# Antibody variants against a Methanothrix PepSY domain-containing protein

Target, a PepSY domain-containing protein from Methanothrix: MDAKGAAMAAKKYFQDTKSIIKFIFETISVKRDGDNWEVICLVQDLFEDAGKEFKVIVDSEGAILDVERLSQIPC

Starting antibody Fv: VH: QVQLVQSGAEVKKPGASVKVSCKASGYTDDYQLMHWVRQAPGQGLEWMGYIIPFDDAAKYNEKFKGKATMTSDTSASTAYMELSSLRSDDTAVYYCARLPQHNRDGAYWGQGTTVTVSS VL: DIVMTQSPSTLSASVGDRVTITCKASQSISSYLAWYQQKPGKAPKLLISDASKLQSGVPSRFSGSGSGTEFTLTISSLQPDDFATYFCQQYYNLLTTFGQGTKLEIK

A model of the two together, with the target as the first chain:
């Protein structure tokens, strides 16, 4: 899996876990982490005035190993 | 050891366009937002926007919407910024940069690209 | 938008002087503040991140302090190499902004 695939896997995770059809997803960075990928992203529900920053660990097969909320970023 | 190398200086006439490139070298598997920053002669730094990795989406400072178009080619580790309908007040040095983030405190700047717009 | 206001705009000083430059944010930015040095014809150089974290290779005479809305850059004993323009940058949000700059000139 490449860096783009890891970012898409993180996005899909939030798509699958949210009950709403639309939210803002923004990739902030993608870095190799051993055999895994570290994806930093911003996720904002459309009715919120701030986004939540997450760190997502994606393995080489696209599985989500960990999801950690980091901070709140005003929009 | 990230290095950002920008395309060379450009001299343009009013109404033309210009496309500035910014190639990241010396890094693999570490992708970050690429910011563009303008500095007019004798002036301060002005943030123009950033390009989001992998989806050719950009966020623009409102002042530069319709003037600047930011794109990327992630496979070539290169970001681009195109300026359209150039005017003399678009004369400036244009920088690409990786800037500090909440979880990452380093910064890397390109050497700058001088764009001169004169009749 | 978060407006960053620096003072003074120009500062005249002599080698050996202690100088202080202030940056004020229009709202709290916690500690997400960077300081840069820029010399004519050169790209900006990051000196300090996270309000007070000195970057590798930056002389220890540079220090930063503050949080919330008010931040300072201090040079404890000015050297000839320090005459340059300095500016702050908030990175509290992704719509980052710069202060207008402070030109440090030789007296």
């Amino acid at each position: 899996m490449d860096a783009k695939g890891a970012a898409m896997a993180a996005k899909k995770y939030f798509q699958d876990t949210k009950s709403i059809i639309k939210f803002i997803f923004e990739t902030i960075s993608v870095k190799r982490d051993g055999d895994n990928w570290e994806v930093i992203c911003l996720v904002q529900d459309l009715f919120e005035d701030a986004g939540k920053e997450f760190k997502v660990i994606v393995d080489s097969e696209g599985a989500i190993l960990d999801v950690e909320r980091l901070s709140q970023i005003p929009c | 050891q990230v290095q950002l190398v920008q395309s060379g200086a450009e001299v343009k006439k009013p109404g033309a366009s210009v496309k500035v490139s910014c190639k990241a070298s010396g890094y693999t598997d570490d992708y970050q937002l690429m910011h563009w920053v303008r500095q007019a002669p004798g002036q301060g730094l002005e943030w123009m926007g950033y390009i989001i990795p992998f989806d050719d989406a950009a966020k623009y400072n409102e002042k530069f919407k319709g003037k600047a178009t930011m794109t990327s080619d992630t496979s070539a580790s290169t970001a681009y910024m195109e300026l359209s309908s150039l005017r003399s007040d678009d004369t400036a040095v244009y920088y690409c940069a990786r800037l500090p983030q909440h979880n990452r405190d380093g910064a890397y700047w390109g050497q700058g690209t001088t764009v001169t717009v004169s009749s | 938008d978060i407006v960053m206001t620096q003072s003074p705009s120009t500062l005249s000083a002599s080698v050996g002087d202690r100088v202080t430059i202030t940056c004020k944010a229009s709202q709290s930015i916690s500690s997400y503040l960077a300081w840069y040095q820029q010399k004519p014809g050169k790209a900006p150089k990051l000196l300090i991140s996270d309000a007070s974290k000195l970057q590798s290779g930056v002389p220890s005479r540079f220090s930063g302090s503050g949080s919330g809305t008010e931040f300072t850059l201090t040079i404890s004993s000015l050297q000839p190499d320090d005459f340059a323009t300095y500016f702050c940058q908030q990175y509290y949000n992704l719509l980052t902004t710069f202060g207008q700059g402070t030109k440090l000139e030789i007296k």

The site combines a helix bearing target Ala3, Lys4 and Ala7 with a sheet that includes the target strand from Glu26 to Arg32. Antibody residues are marked VH or VL and numbered sequentially along each chain. All structures and binding outcomes here come from computational prediction, not measurement.

## Trial 1: VH F54I

What does isoleucine do in place of this CDR-H2 phenylalanine?

Prediction: Affinity is predicted to be much lower than for the starting design. VH Phe54 rests against target Ala3, Lys4, Ala7 and Val30. The variant has no reliable pose, so the smaller side chain may fill that patch poorly in this setting.

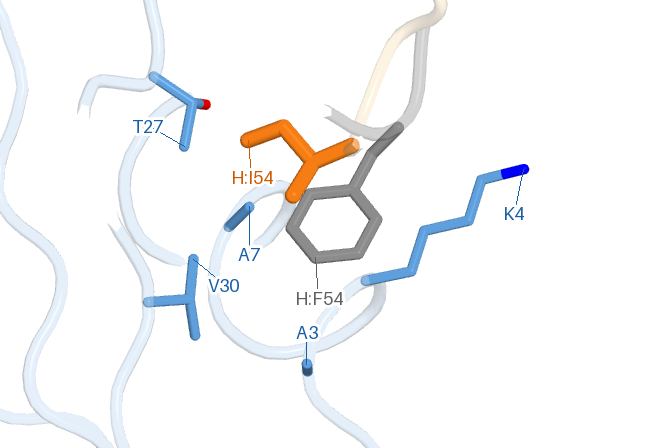
VH F54I laid onto the earlier pose near target Ala3, Lys4, Ala7 and Val30, with the old side chain gray, the new orange and target residues blue. Dashes in these pictures mark polar contacts in a single prediction; the text goes by what most predictions agree on, which may be fewer bonds.

## Trial 2: VL Y92A/N93S

What happens when two CDR-L3 side chains shrink?

Prediction: Predicted affinity is higher, and both mutations carry forward. VL Tyr92 and Asn93 lie against target Pro74, whereas their replacements only graze target Ile73 and Pro74. Target Glu26 loses packing from VH Tyr50 but gains a salt bridge with VH Lys59. Less bulk may let the antibody settle differently.

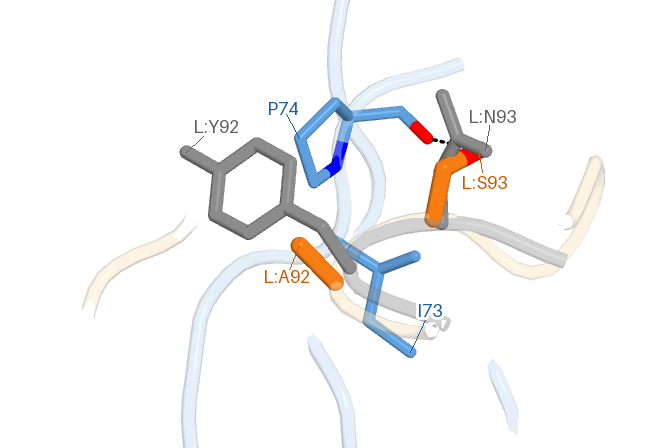
VL Y92A/N93S beside target Ile73 and Pro74.

## Trial 3: VH D30L/Q101G

How does leucine in CDR-H1 combine with glycine in CDR-H3?

Prediction: The pair has much lower predicted affinity than the best design so far. VH Asp30 contacts target Lys31, and VH Gln101 brushes target Ile28 and Ser29. The variant cannot be placed confidently. Losing a negative charge near lysine could contribute, as could a more flexible loop.

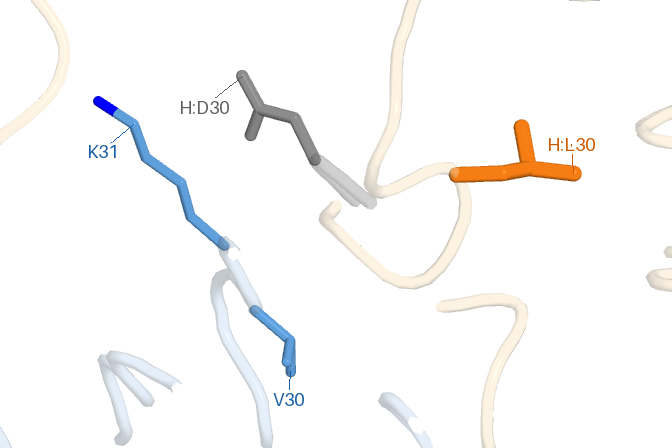
VH D30L laid onto the earlier pose, with target Val30 and Lys31.

## Trial 4: VH H102Y and VL S93D

What follows from tyrosine in CDR-H3 and aspartate in CDR-L3?

Prediction: Computed affinity is far lower. VH His102 hydrogen-bonds to target Glu53 and Ser71, while VL Ser93 skims target Ile73 and Pro74. No dependable pose emerges to show whether the larger ring or the added charge is responsible.

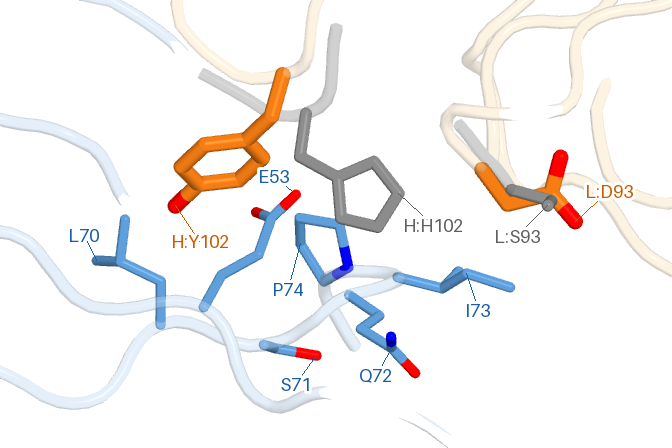
VH H102Y and VL S93D with target Glu53 and Leu70 through Pro74.

## Trial 5: VH L33M/F54Y

How do conservative swaps in CDR-H1 and CDR-H2 fare?

Prediction: Together they give much lower predicted affinity. VH Leu33 meets target Ile28 through packing and a backbone hydrogen bond, and VH Phe54 sits against the helix. Methionine is more flexible and tyrosine adds a polar hydroxyl. Either might disturb the fit, but the variant's pose is uncertain.

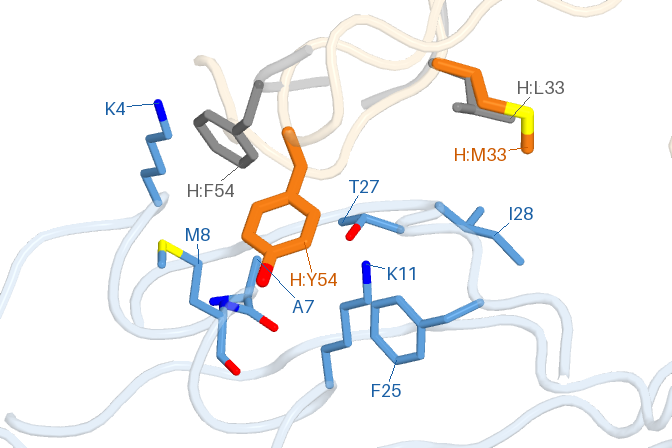
VH L33M/F54Y laid onto the earlier pose near target Lys4, Ala7, Thr27 and Ile28.

## Trial 6: VH D29Y/F54Q

What if CDR-H1 gains an aromatic ring while CDR-H2 gives one up?

Prediction: Modelled affinity ends up far lower. VH Asp29 forms a salt bridge and a backbone hydrogen bond with target Arg32 and leans on target Trp37. Tyrosine cannot supply that charge, and glutamine puts a polar group at the largely nonpolar VH Phe54 contact. Either could explain why no convincing pose results.

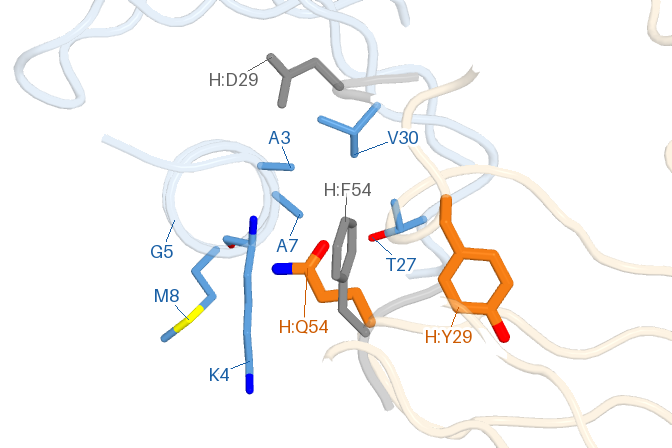
VH D29Y/F54Q laid onto the earlier pose near target Ala3, Lys4, Ala7 and Val30.

## Trial 7: VH I52S/N103S

What do serines in CDR-H2 and CDR-H3 do?

Prediction: They yield higher predicted affinity, and both are kept. VH Ile52 contacts target Glu26 and Thr27, while VH Ser52 scarcely reaches Glu26. At VH 103, packing against target Ile40 gives way to hydrogen bonds with target Glu53. Elsewhere, VH Phe54 trades target Ala3 and Lys4 for Thr27, and the VH Lys59 salt bridge disappears. The new hydrogen bonds may help, but neither mutation is tested alone.

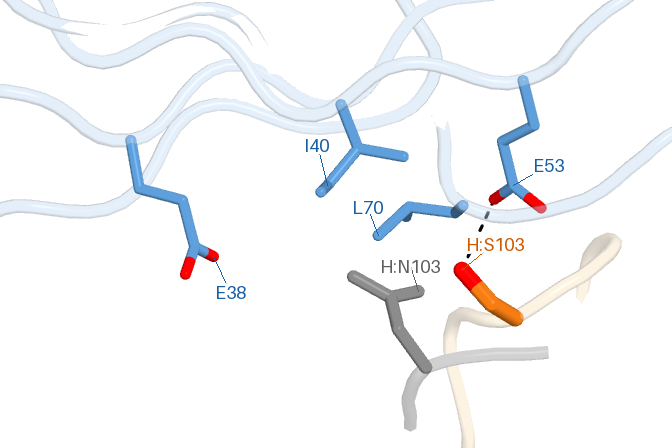
VH N103S with target Glu38, Ile40, Glu53 and Leu70.

## Trial 8: VH L33D and VL S93K

How does the design respond to new charges in CDR-H1 and CDR-L3?

Prediction: Its predicted affinity is much lower. VH Leu33 presses against target Ile28, which aspartate hardly touches. The VH Asp29 salt bridge and the VH Tyr50 contacts with target Glu26 also go. VL 93 makes no steady contact before or after, so charge beside nonpolar Ile28 is the likelier cause.

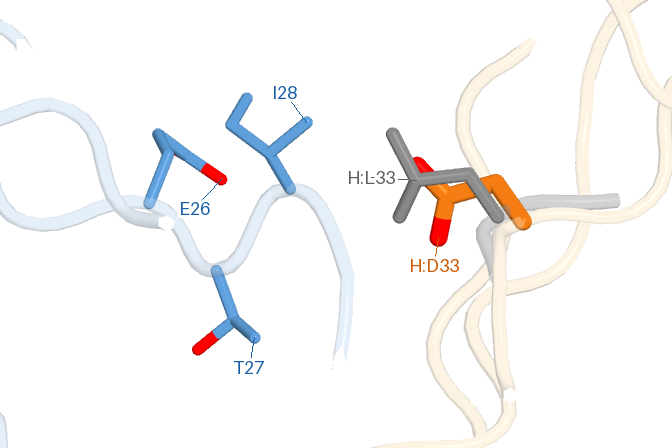
VH L33D with target Glu26, Thr27 and Ile28.

## Trial 9: VH F54L

What does leucine do in place of the CDR-H2 ring?

Prediction: Leucine leaves predicted affinity far lower. VH Phe54 now spans target Ala7 and Thr27 through Val30, whereas leucine reaches target Lys4 and Thr27. The pose shifts, adding hydrogen bonds to Thr27 but breaking the backbone bond between VH Asp29 and target Arg32. Hydrophobic character alone seems insufficient here.

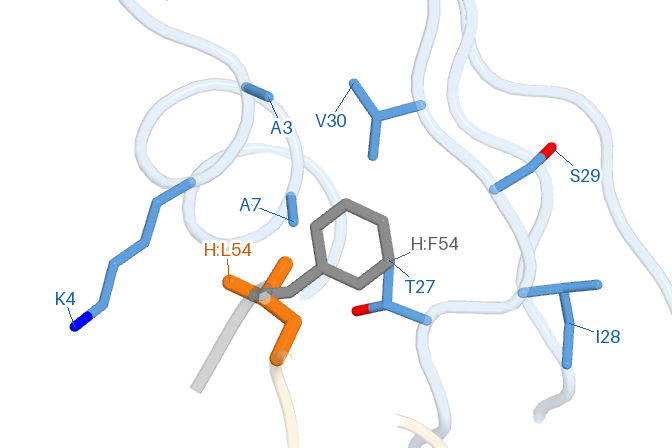
VH F54L with target Ala3, Lys4, Ala7 and Thr27 through Val30.

## Trial 10: VH H102V

What happens when valine replaces the CDR-H3 histidine?

Prediction: Predicted affinity is about unchanged, and histidine stays. VH His102 lies against target Ile73, while valine contacts target Glu53. One contact appears to compensate for the other.

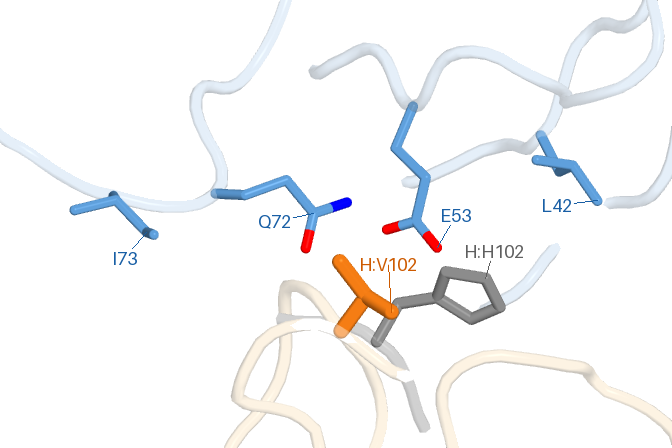
VH H102V with target Leu42, Glu53, Gln72 and Ile73.

## Trial 11: VH F54I

How does this CDR-H2 mutation fare on the best design so far?

Prediction: This time predicted affinity is higher, and isoleucine carries forward. VH Ile54 keeps the ring's contacts with target Thr27 and Val30, exchanging Ala7, Ile28 and Ser29 for Ala3 and Lys4. VH Asp55 gains hydrogen bonds to target Thr27 and no longer sits near the like charge of target Glu26. The reversal from trial 1 reflects the mutations kept since. Nearby VH Ser52 may give the loop room, though no trial isolates this.

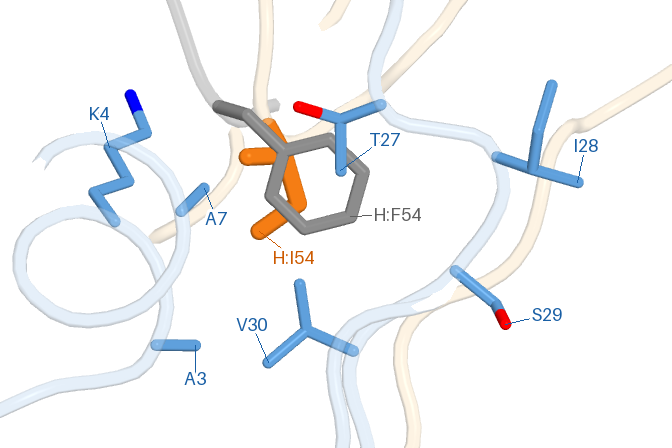
VH F54I with target Ala3, Lys4, Ala7 and Thr27 through Val30.

## Trial 12: VH Q32W

What is the effect of tryptophan at this CDR-H1 position?

Prediction: The result is much lower predicted affinity. Both glutamine and tryptophan only brush target Ile28 and Ser29. However, the antibody moves, losing the salt bridges from VH Asp29 to target Arg32 and from VH Asp56 to target Lys4. The bulky ring may disturb the interface indirectly.

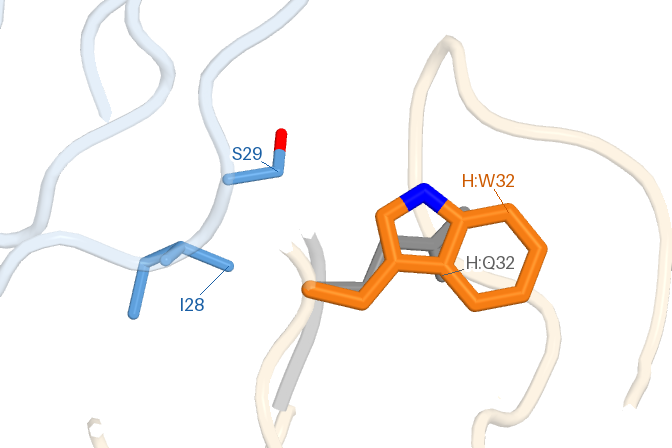
VH Q32W beside target Ile28 and Ser29.

## Trial 13: VH L33N and VL Y32L

What comes of asparagine in CDR-H1 with leucine in CDR-L1?

Prediction: Affinity is expected to be lower. Asparagine gives up the VH Leu33 packing against target Ile28, and VL 32 loses its light touch on target Ser71. VH Tyr50 also releases target Glu26. As in trial 8, a polar side chain seems ill suited to Ile28, although the VL mutation may contribute.

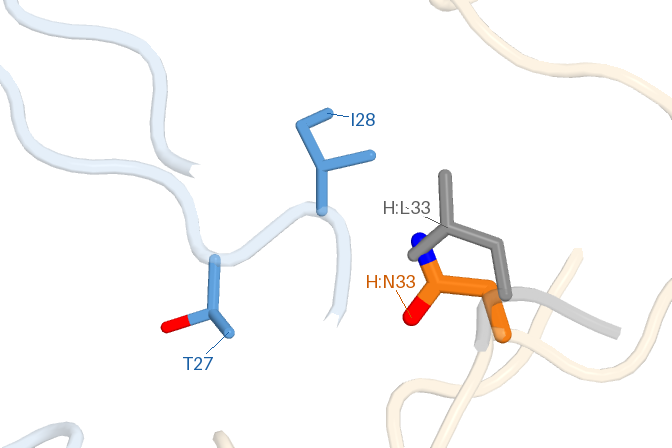
VH L33N beside target Thr27 and Ile28.

## Trial 14: VH Y50G/D56L

How do glycine and leucine behave together in CDR-H2?

Prediction: They make computed affinity far lower. VH Tyr50 packs and hydrogen-bonds with target Glu26, and VH Asp56 pairs with the charge of target Lys4. Neither replacement holds a steady contact, and the shifted pose breaks the bonds from VH Asp29 to target Arg32. One or both original residues probably help orient the antibody.

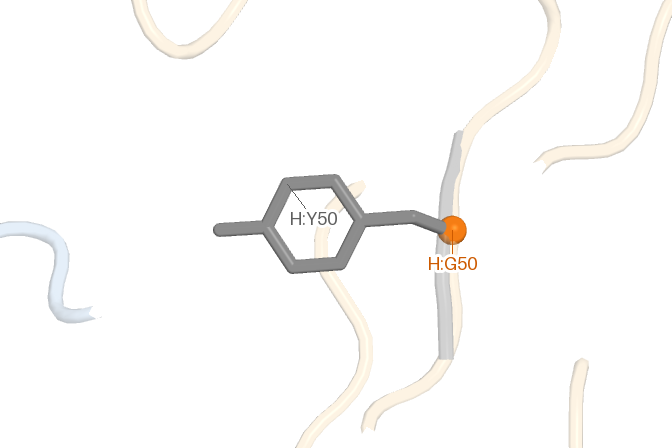
VH Y50G with the old binder laid onto the new pose and no target residue close enough to draw.

## Trial 15: VH D29S

What does serine do in place of this CDR-H1 aspartate?

Prediction: Predicted affinity is much lower. Serine only grazes target Val30, Arg32 and Trp37, losing the salt bridge and backbone bond to Arg32. VH Asp56 also parts from target Lys4. This single mutation suggests that VH Asp29 anchors the interface.

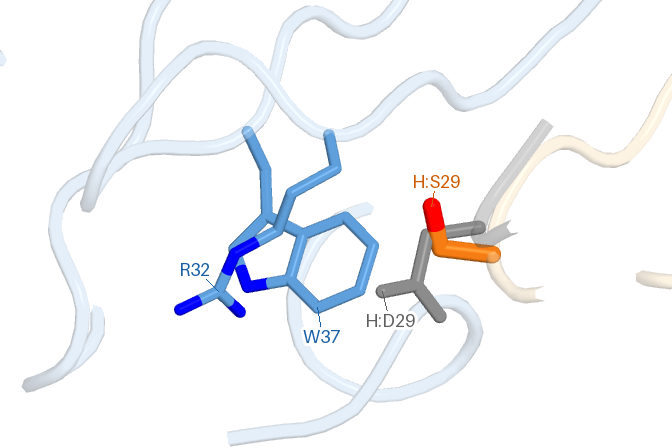
VH D29S beside target Arg32 and Trp37.

## Trial 16: VH Y31W/D55Y

What if CDR-H1 and CDR-H2 both receive larger side chains?

Prediction: Modelled affinity comes out far lower. VH Tyr31 touches target Ala3 and shares a backbone hydrogen bond with target Val30, while VH Asp55 hydrogen-bonds to target Thr27. The rings may crowd these contacts, but there is no trustworthy pose to confirm it.

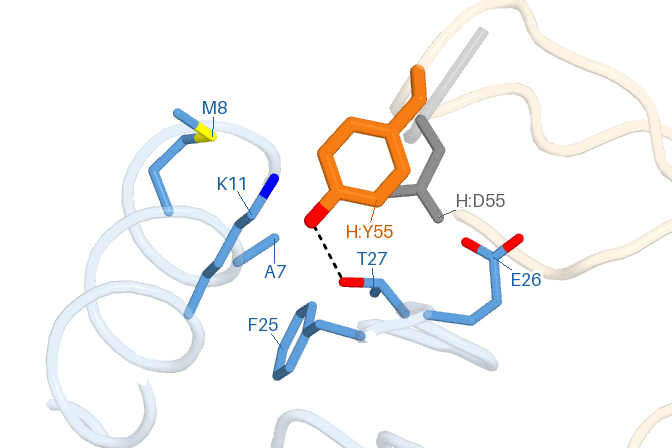
VH D55Y near target Ala7, Met8, Lys11 and Phe25 through Thr27.

## Trial 17: VH D30E/D55Y

How does the same CDR-H2 tyrosine fare with glutamate in CDR-H1?

Prediction: Predicted affinity is again much lower. Glutamate keeps the charge of VH Asp30, which contacts target Lys31, yet the variant has no reliable placement. VH D55Y, shared with trial 16, is the natural suspect, though it is never tested alone.

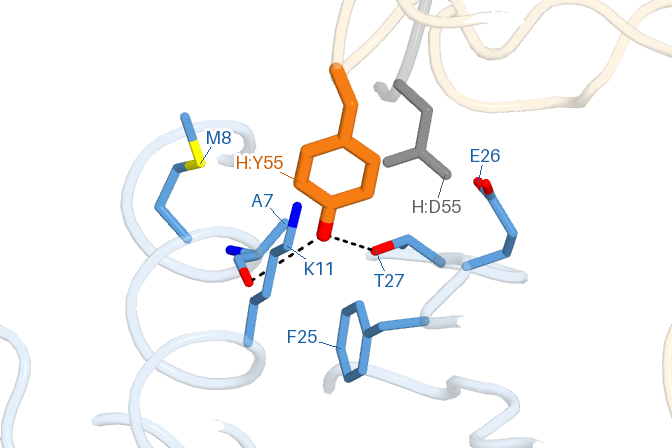
VH D55Y with target Ala7, Met8, Lys11 and Phe25 through Thr27.

## The final design and what this target wants

The best design overall comes from trial 11 and carries VH I52S/F54I/N103S and VL Y92A/N93S. Its predicted affinity is much higher than the start's, and its interface is confidently modelled.

Final sequence: VH: QVQLVQSGAEVKKPGASVKVSCKASGYTDDYQLMHWVRQAPGQGLEWMGYISPIDDAAKYNEKFKGKATMTSDTSASTAYMELSSLRSDDTAVYYCARLPQHSRDGAYWGQGTTVTVSS VL: DIVMTQSPSTLSASVGDRVTITCKASQSISSYLAWYQQKPGKAPKLLISDASKLQSGVPSRFSGSGSGTEFTLTISSLQPDDFATYFCQQYASLLTTFGQGTKLEIK

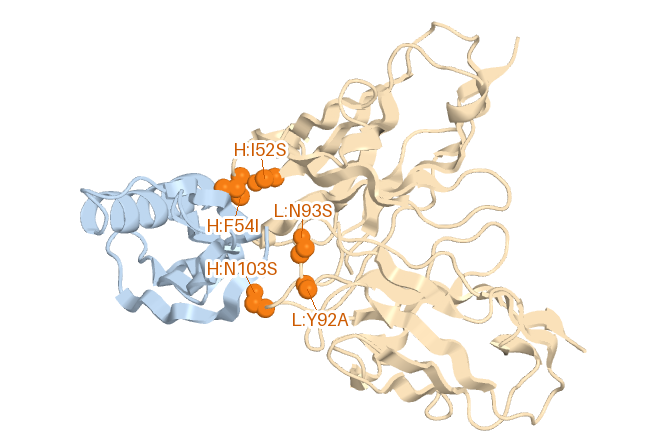
The final complex, with the target pale blue, the binder pale orange and side chains that differ from the start as orange spheres.

The predictions favor an interface carried by VH along the target strand from Glu26 to Arg32. In CDR-H1, they favor acidic VH Asp29 against target Arg32 and nonpolar VH Leu33 against target Ile28, with the VH Tyr31 backbone bonded to target Val30.

In CDR-H2, VH 54 needs a hydrophobic shape that suits its surroundings: phenylalanine is preferred at the start, isoleucine alongside the other retained mutations. Around it, the favored model pairs VH Tyr50 and Lys59 with target Glu26, VH Asp55 with target Thr27, and VH Asp56 with target Lys4. Small residues are favored, as pairs, at VH 52 and 103 and at VL 92 and 93, while VH 102 accepts histidine or valine.

The predictions argue against serine at VH 29, tryptophan at VH 32 and, where tested, leucine at VH 54. Paired mutations also suggest avoiding polar residues at VH 33 and a bulky ring at VH 55.